User: What surface does this binder cover on its target, a thioredoxin family protein from uncultured Alistipes sp.?

Target sequence: MMKKMLLFLLLAGSTAAAGAQVRFEKLTMTEACAKARRSGKLLFVDLYASWCPPCRMMDKQVFPRHDVGALLAEHCVCVKFDIDRPEGRELARHYGVAAVPTYLICTADGEPLGRIAGAVDAPQFMKDVQTLLDRHRKASGGADAPPAGSSAGASDASDAAPGGGAAVSRRQGLSGAAAQSRGV

Starting binder: EPRRYTVNALEDPELDRPEWAVTPDDDPDRPVAGAAEVDGRYVVYGANGPISEELIRAVLDLLEQ

The two are predicted to dock like this:
């Protein structure tokens, strides 16, 4: 009688695991690397700030989605770091991250494969993530790459951003000539 | 002609830190990014889509002098 009850609890736990939202583990970067190494996975690193409104929108609209959670759980150990705290600040410095949110996909050794800068909707997020994952498969498998078409990742995400050209400001002066006024 | 932006200080006394809105000059009611001062550094945050590295750099250069 008691064996059947224990088996029922195990089955209930198993059915709850599929299609879960993104699970950010409470690990240091060193611990996340070690876990990724043991699991044969990549790292998904969320660099955020608690005061960042687009970061909160991602937490509410993208990361709770079960399709996003399934994609990341299959391929990555997921961690996040607040850039206002010491480890997050050092990671932002180390990876040259000056904007939030920034999402890094790294090897288990912490080598960056690419990044997504800024908040994006879930379809775009999943496309950008899949592109970075496919890039890693190509690099790991040698020259035998699946037909993905174009290159992808943080540079492609940056290329998709419509922000070409110099920025403009009036705090110190004017306009996209800010690079010009910066002492050129 | 490159798109022009203005960096505007936010004047909300409930803010825990100095913050700015980055607005396009051709659509000043729709911010495309923000920035904050954190421990003597400036950090950009993107809103509603990817933000280009060129815009990030230009905002930081302006705020950092």
């Amino acid at each position: 009688m008691m064996k059947k009850m224990l088996l029922f609890l195990l089955l209930a736990g198993s059915t709850a695991a599929a299609g879960a939202q993104v699970r950010f583990e409470k690990l240091t970067m060193t611990e996340a690397c070690a876990k990724a190494r043991r699991s044969g996975k990549l790292l998904f690193v969320d660099l955020y700030a608690s005061w960042c409104p687009p970061c909160r929108m991602m937490d509410k609209q993208v990361f709770p989605r079960h399709d996003v959670g399934a994609l990341l759980a299959e391929h990555c150990v997921c961690v996040k770091f607040d850039i206002d705290r010491p480890e997050g600040r050092e990671l932002a410095r180390h990876y040259g991250v000056a904007a939030v949110p920034t999402y890094l996909i790294c090897t288990a050794d912490g080598e960056p494969l690419g990044r997504i800068a800024g908040a994006v909707d879930a379809p775009q997020f999943m496309k950008d993530v899949q592109t970075l994952l496919d890039r890693h498969r190509k690099a790991s498998g040698g020259a035998d790459a699946p037909p993905a078409g174009s290159s992808a990742g943080a540079s492609d995400a940056s290329d998709a951003a419509p922000g070409g050209g110099a920025a403009v400001s009036r705090r110190q002066g004017l306009s996209g000539a800010a690079a010009q006024s910066r002492g050129v | 002609e490159p798109r022009r932006y203005t960096v505007n200080a936010l004047e909300d006394p409930e803010l825990d830190r100095p913050e700015w809105a980055v607005t396009p000059d051709d659509d000043p009611d729709r911010p495309v990014a923000g920035a904050a001062e954190v421990d003597g550094r400036y950090v950009v945050y993107g809103a509603n889509g990817p933000i280009s590295e060129e815009l990030i750099r230009a905002v930081l250069d302006l705020l950092e002098q």

Model: It covers target W51, P53 and P54, pairs a strand with the target backbone at A98 and V100, and reaches R89, A119 and S169. All structures and outcomes here are model predictions, so experiments might show something different.

User: Would I56Y+L60G tighten or loosen the grip on the target?

Model: Loosen it, the prediction says. In the binder's helix, I56 rests on target A99 and L60 grazes target A98. The variant has no reliable pose, though a bulky ring and a helix-weakening glycine are both plausible causes.

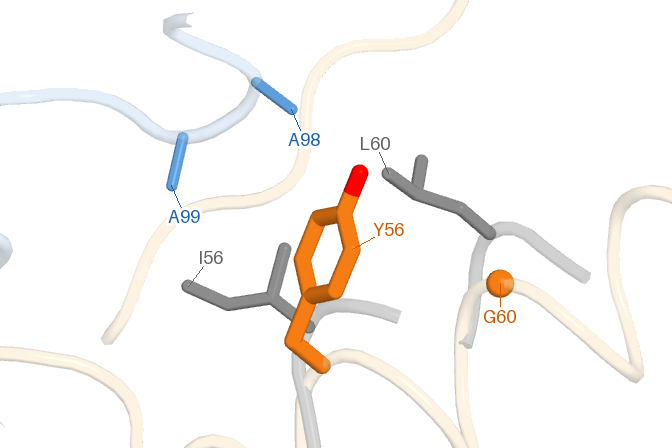
I56Y+L60G on the earlier pose near target A98 and A99, with old side chains gray, new ones orange and target residues blue. Each close-up shows one of several predicted models, with close polar atoms joined by dashes; the discussion ignores those that don't recur across predictions.

User: True or false: E19M+P50A strengthens binding.

Model: True, predicted binding improves greatly, making this the best design so far. Strand residue E19 has no steady contact, whereas M19 brushes target W51. In a binder loop, P50 lies against target V120, while A50 makes a backbone hydrogen bond with target A119. Alanine offers the amide hydrogen that proline lacks, which may help, but the pose shifts and either substitution could be responsible.

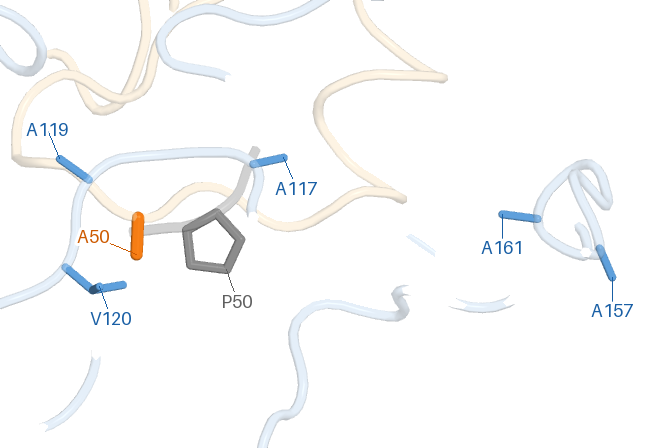
P50A with target A117, A119, V120, A157 and A161.

User: Would you expect A21V+V38P to destabilise the complex?

Model: Yes, it is predicted to be far less stable. Strand residue A21 has no steady contact, but V38 sits against target W51 and I83. No dependable pose emerges; proline may disrupt the strand carrying that hydrophobic contact.

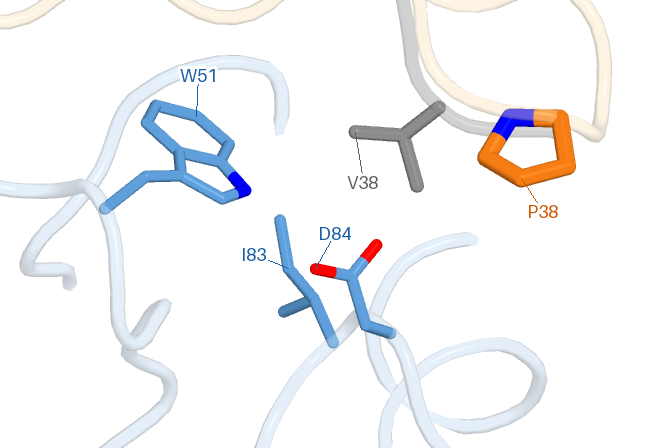
V38P on the earlier pose, with target W51, I83 and D84.

User: Does Y5F+Y45W tighten or loosen the grip?

Model: It loosens the modelled grip. Both strand positions keep their partners: F5 holds target A166, A167 and S169, and W45 adds target C52 to W51, P53, P54 and V100. The cost may lie in a shifted pose, which breaks binder D39's salt bridge to target R89 and binder A50's bond to target A119.

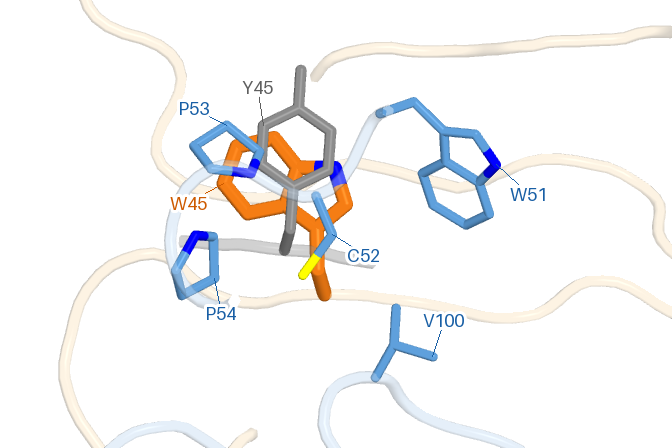
Y45W with target W51, C52, P53, P54 and V100.

User: True or false: R17A+D39E strengthens binding.

Model: False; predicted binding gets much weaker. Strand residue R17 forms a salt bridge with target D84, and loop residue D39 forms one with target R89. Alanine removes one charge and glutamate lengthens the reach of the other, but without a trustworthy pose the cause is uncertain.

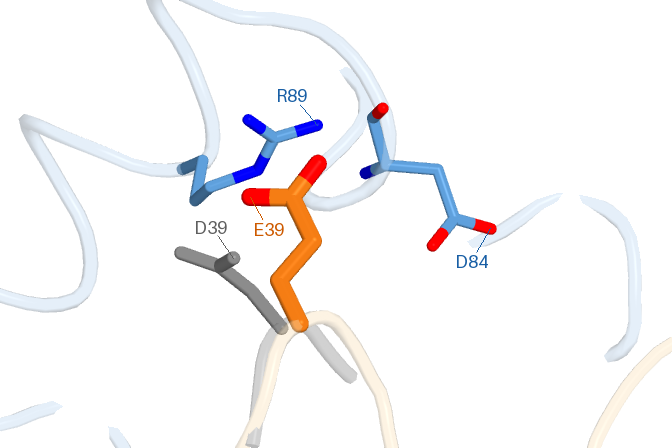
D39E on the earlier pose, with target D84 and R89.

User: Would you expect V44L+Y45W to destabilise the complex?

Model: No, predicted stability stays about the same, and neither substitution is kept. Like valine, L44 bonds to target A98 and V100 through its backbone, and W45 covers the same residues as tyrosine. The larger side chains find no new partners.

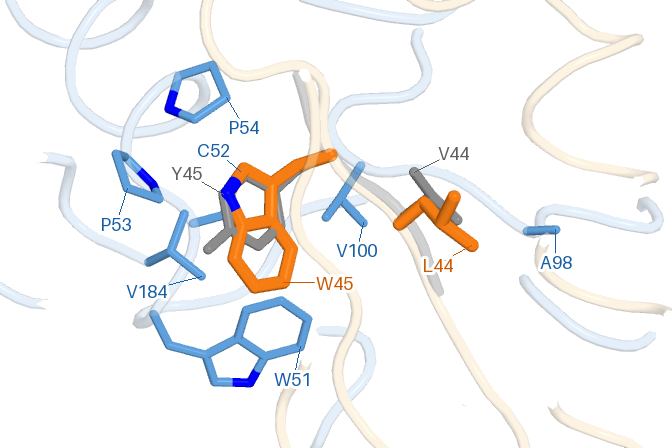
V44L+Y45W with target W51, C52, P53, P54, A98, V100 and V184.

User: Would L10Y+L15Y tighten or loosen the grip?

Model: Tighten it, by prediction, and this becomes the best design so far. Neither leucine has a steady contact, nor does Y10 on its strand. Loop residue Y15, however, lies against target S50 and W51 and hydrogen-bonds to target R56 and the S50 backbone. A ring with a hydroxyl suits this partly aromatic, partly polar patch, though Y15 is not tested alone.

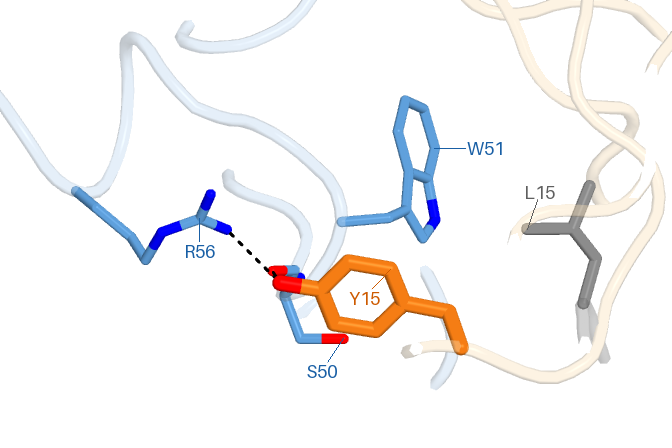
L15Y with target S50, W51 and R56, the old binder laid onto the new pose.

User: True or false: V43M+Y45W strengthens binding.

Model: False; computed binding falls sharply. Strand residue V43 nestles among target W51, I83, A99 and V100. M43 trades the last two for target V97 and A98, W45 keeps tyrosine's partners, and binder R17 leaves target W51. Since Y45W also appears in a neutral variant, the longer methionine is the likelier problem.

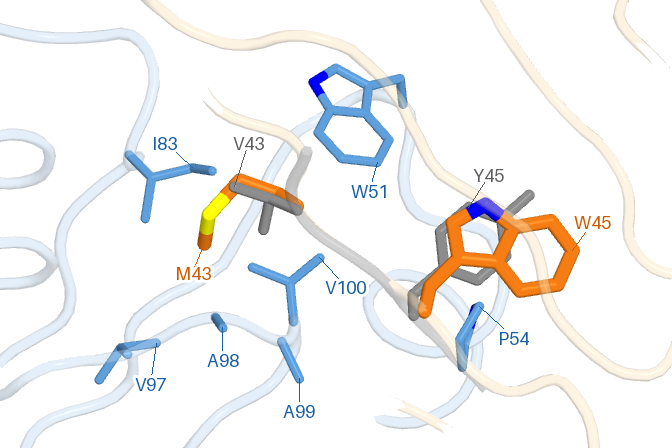
V43M+Y45W with target W51, P54, I83 and V97 to V100.

User: Would you expect V44F+G46W to destabilise the complex?

Model: Yes, the complex is likely destabilised. F44 keeps the backbone bonds. Along the same strand, G46 only skims target P54, whereas W46 reaches target A99, A117, G118 and A166. Yet binder Y15 comes away from target S50 and W51, which may outweigh the added packing.

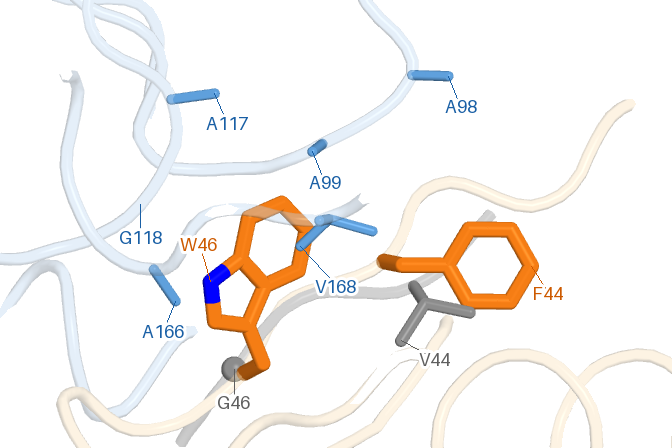
V44F+G46W with target A98, A99, A117, G118, A166 and V168.

User: Does V44Y+R57M tighten or loosen the grip?

Model: It is predicted to loosen it. Y44 keeps the backbone bonds and adds packing on target A98 and A99, while helix position 57 makes no steady contact either way. Binder Y15 again leaves target S50 and W51, suggesting that a ring at 44 nudges the binder out of position.

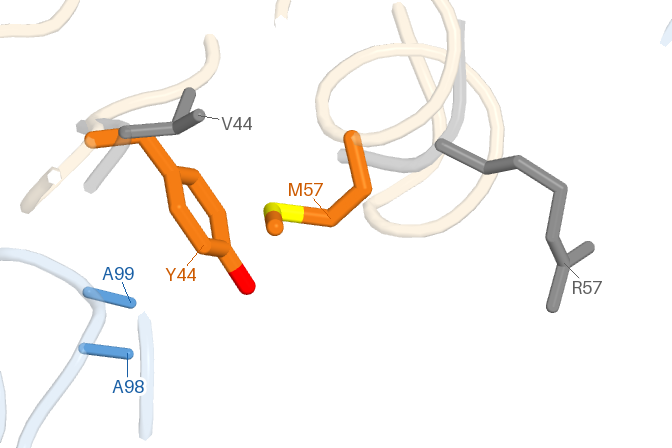
V44Y+R57M with target A98 and A99.

User: True or false: Y15D+D39Q strengthens binding.

Model: False; binding is expected to weaken greatly. Aspartate lacks the ring that Y15 lays on target W51, and glutamine lacks the charge for D39's salt bridge, now with target R93. Either loss could matter, and the pose is too uncertain to say more.

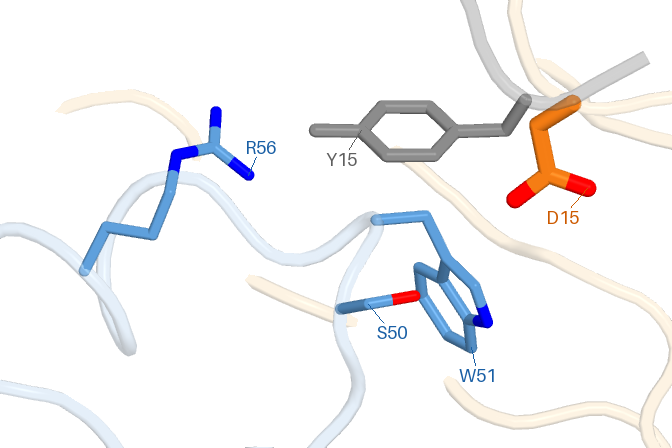
Y15D on the earlier pose, with target S50, W51 and R56.

User: Would you expect D39E+Y45T to destabilise the complex?

Model: Yes, modelled stability drops. E39 makes its salt bridge with target R89 instead of R93. T45 still touches target W51 and hydrogen-bonds to the target V100 backbone, but loses tyrosine's packing on P53, P54 and V100. Threonine may be too small to cover that hydrophobic surface.

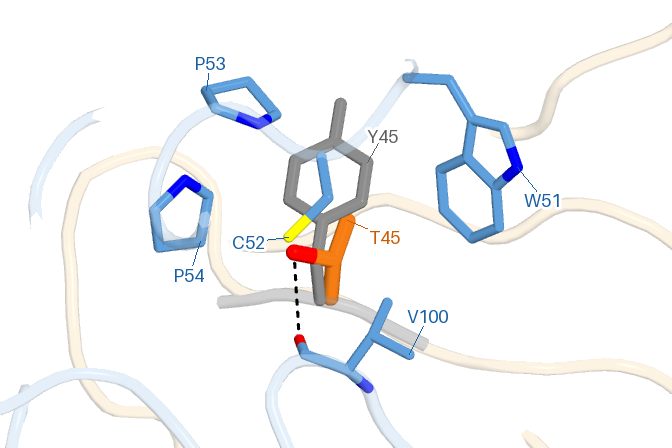
Y45T with target W51, C52, P53, P54 and V100.

User: Would Y45W+L60D tighten or loosen the grip?

Model: Loosen it, most likely. W45 retains tyrosine's contacts, D60 gives up leucine's light touch on target A98, and binder Y15 loses its hydrogen bond to target R56. A charge at this hydrophobic helix position may unsettle the binder.

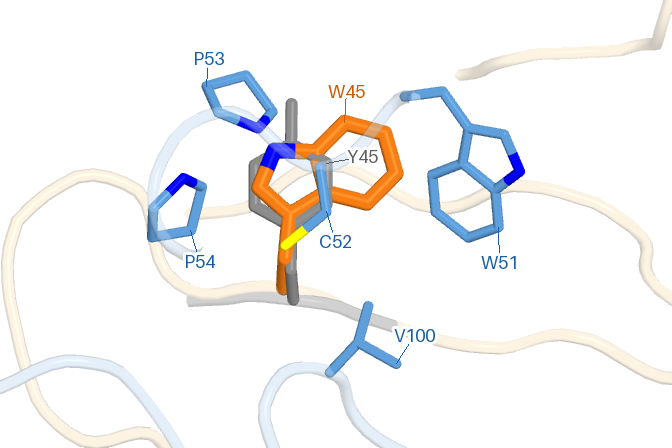
Y45W with target W51, C52, P53, P54 and V100.

User: True or false: D39N+V44I strengthens binding.

Model: False; predicted binding is much weaker. N39 still leans on target R89 but, being neutral, loses the salt bridge to target R93. I44 keeps valine's backbone bonds. The lost charge may contribute, though the contacts hardly explain so large a drop.

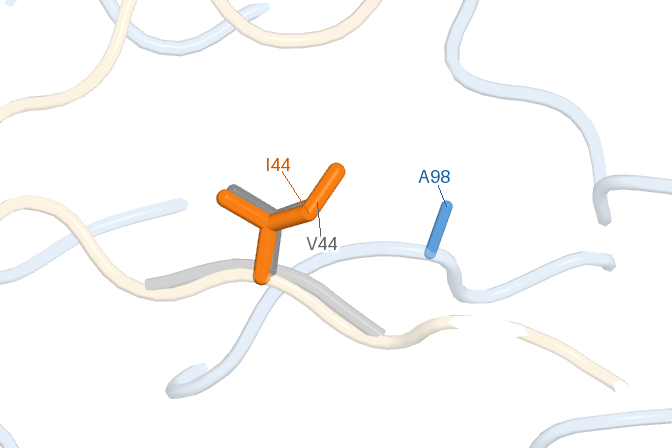
V44I beside target A98.

User: Would you expect E11Y+I56M to destabilise the complex?

Model: No, it is predicted to be more stable, and becomes the best design so far. Strand residue E11 has no steady contact, while Y11 grazes target S175. M56 only brushes target A98 and A99, where isoleucine rests on A99, and binder D39 loses its salt bridge to target R93. These contacts do not explain the gain.

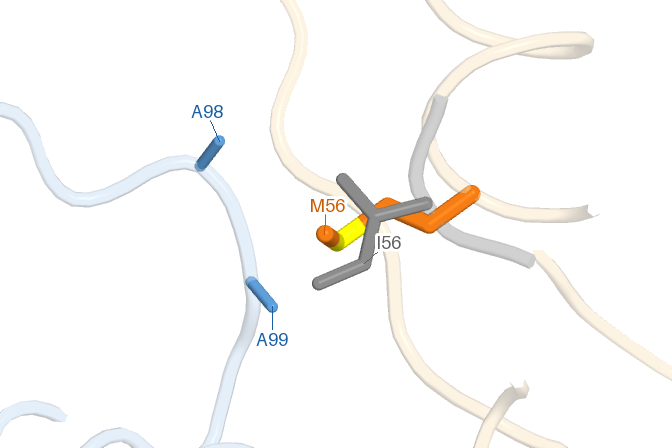
I56M with target A98 and A99.

User: Does Y5A+E54N tighten or loosen the grip?

Model: It loosens the computed grip. Y5 rests on target A166 and makes backbone bonds with target A167 and S169, and A5 keeps none of this. In the helix, N54 loses glutamate's faint contact with target G164. Phenylalanine preserves position 5's contacts, so a ring may hold that strand in place.

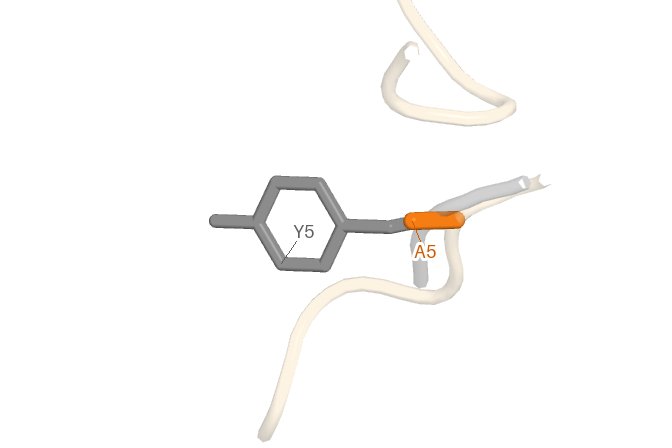
Y5A, with no target residue close enough to be drawn.

User: Which design is best overall?

Model: The one carrying L10Y+E11Y+L15Y+E19M+P50A+I56M, which is predicted to bind far better than the start, with a confidently modelled interface.

Final binder: EPRRYTVNAYYDPEYDRPMWAVTPDDDPDRPVAGAAEVDGRYVVYGANGAISEELMRAVLDLLEQ

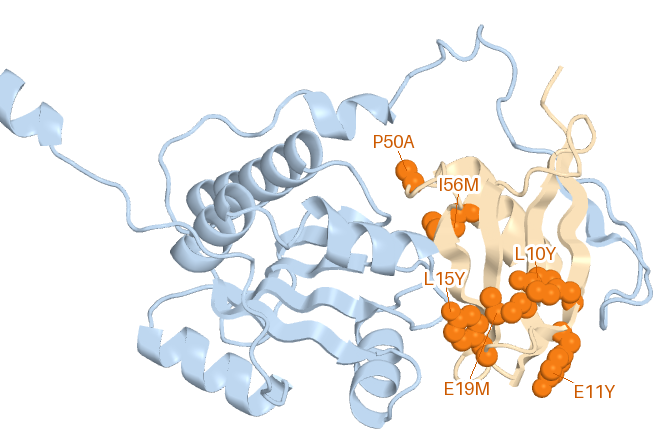
The final complex, with the target pale blue, the binder pale orange and the substituted side chains as orange spheres.

User: What does this target want from a binder?

Model: The predictions favor surrounding target W51 with binder Y15, R17, M19, A36, V43 and Y45. That suggests a ring with a hydroxyl at 15, a positive charge at 17 facing target D84, compact hydrophobic side chains at 38 and 43, and an aromatic at 45 over target P53 and P54, where tryptophan shows no advantage.

They also favor backbone pairing, from an aliphatic binder residue 44 to target A98 and V100, and from an aromatic residue 5 to target A167 and S169. Aspartate is the safest choice at binder 39, beside target R89, although its salt bridge appears dispensable.

Avoid proline at binder 38, methionine at 43, rings at 44 or 46, and glycine or aspartate at 60. Because the substitutions come in pairs, these preferences are inferences, but added packing seems a poor trade when it pulls binder Y15 off target W51.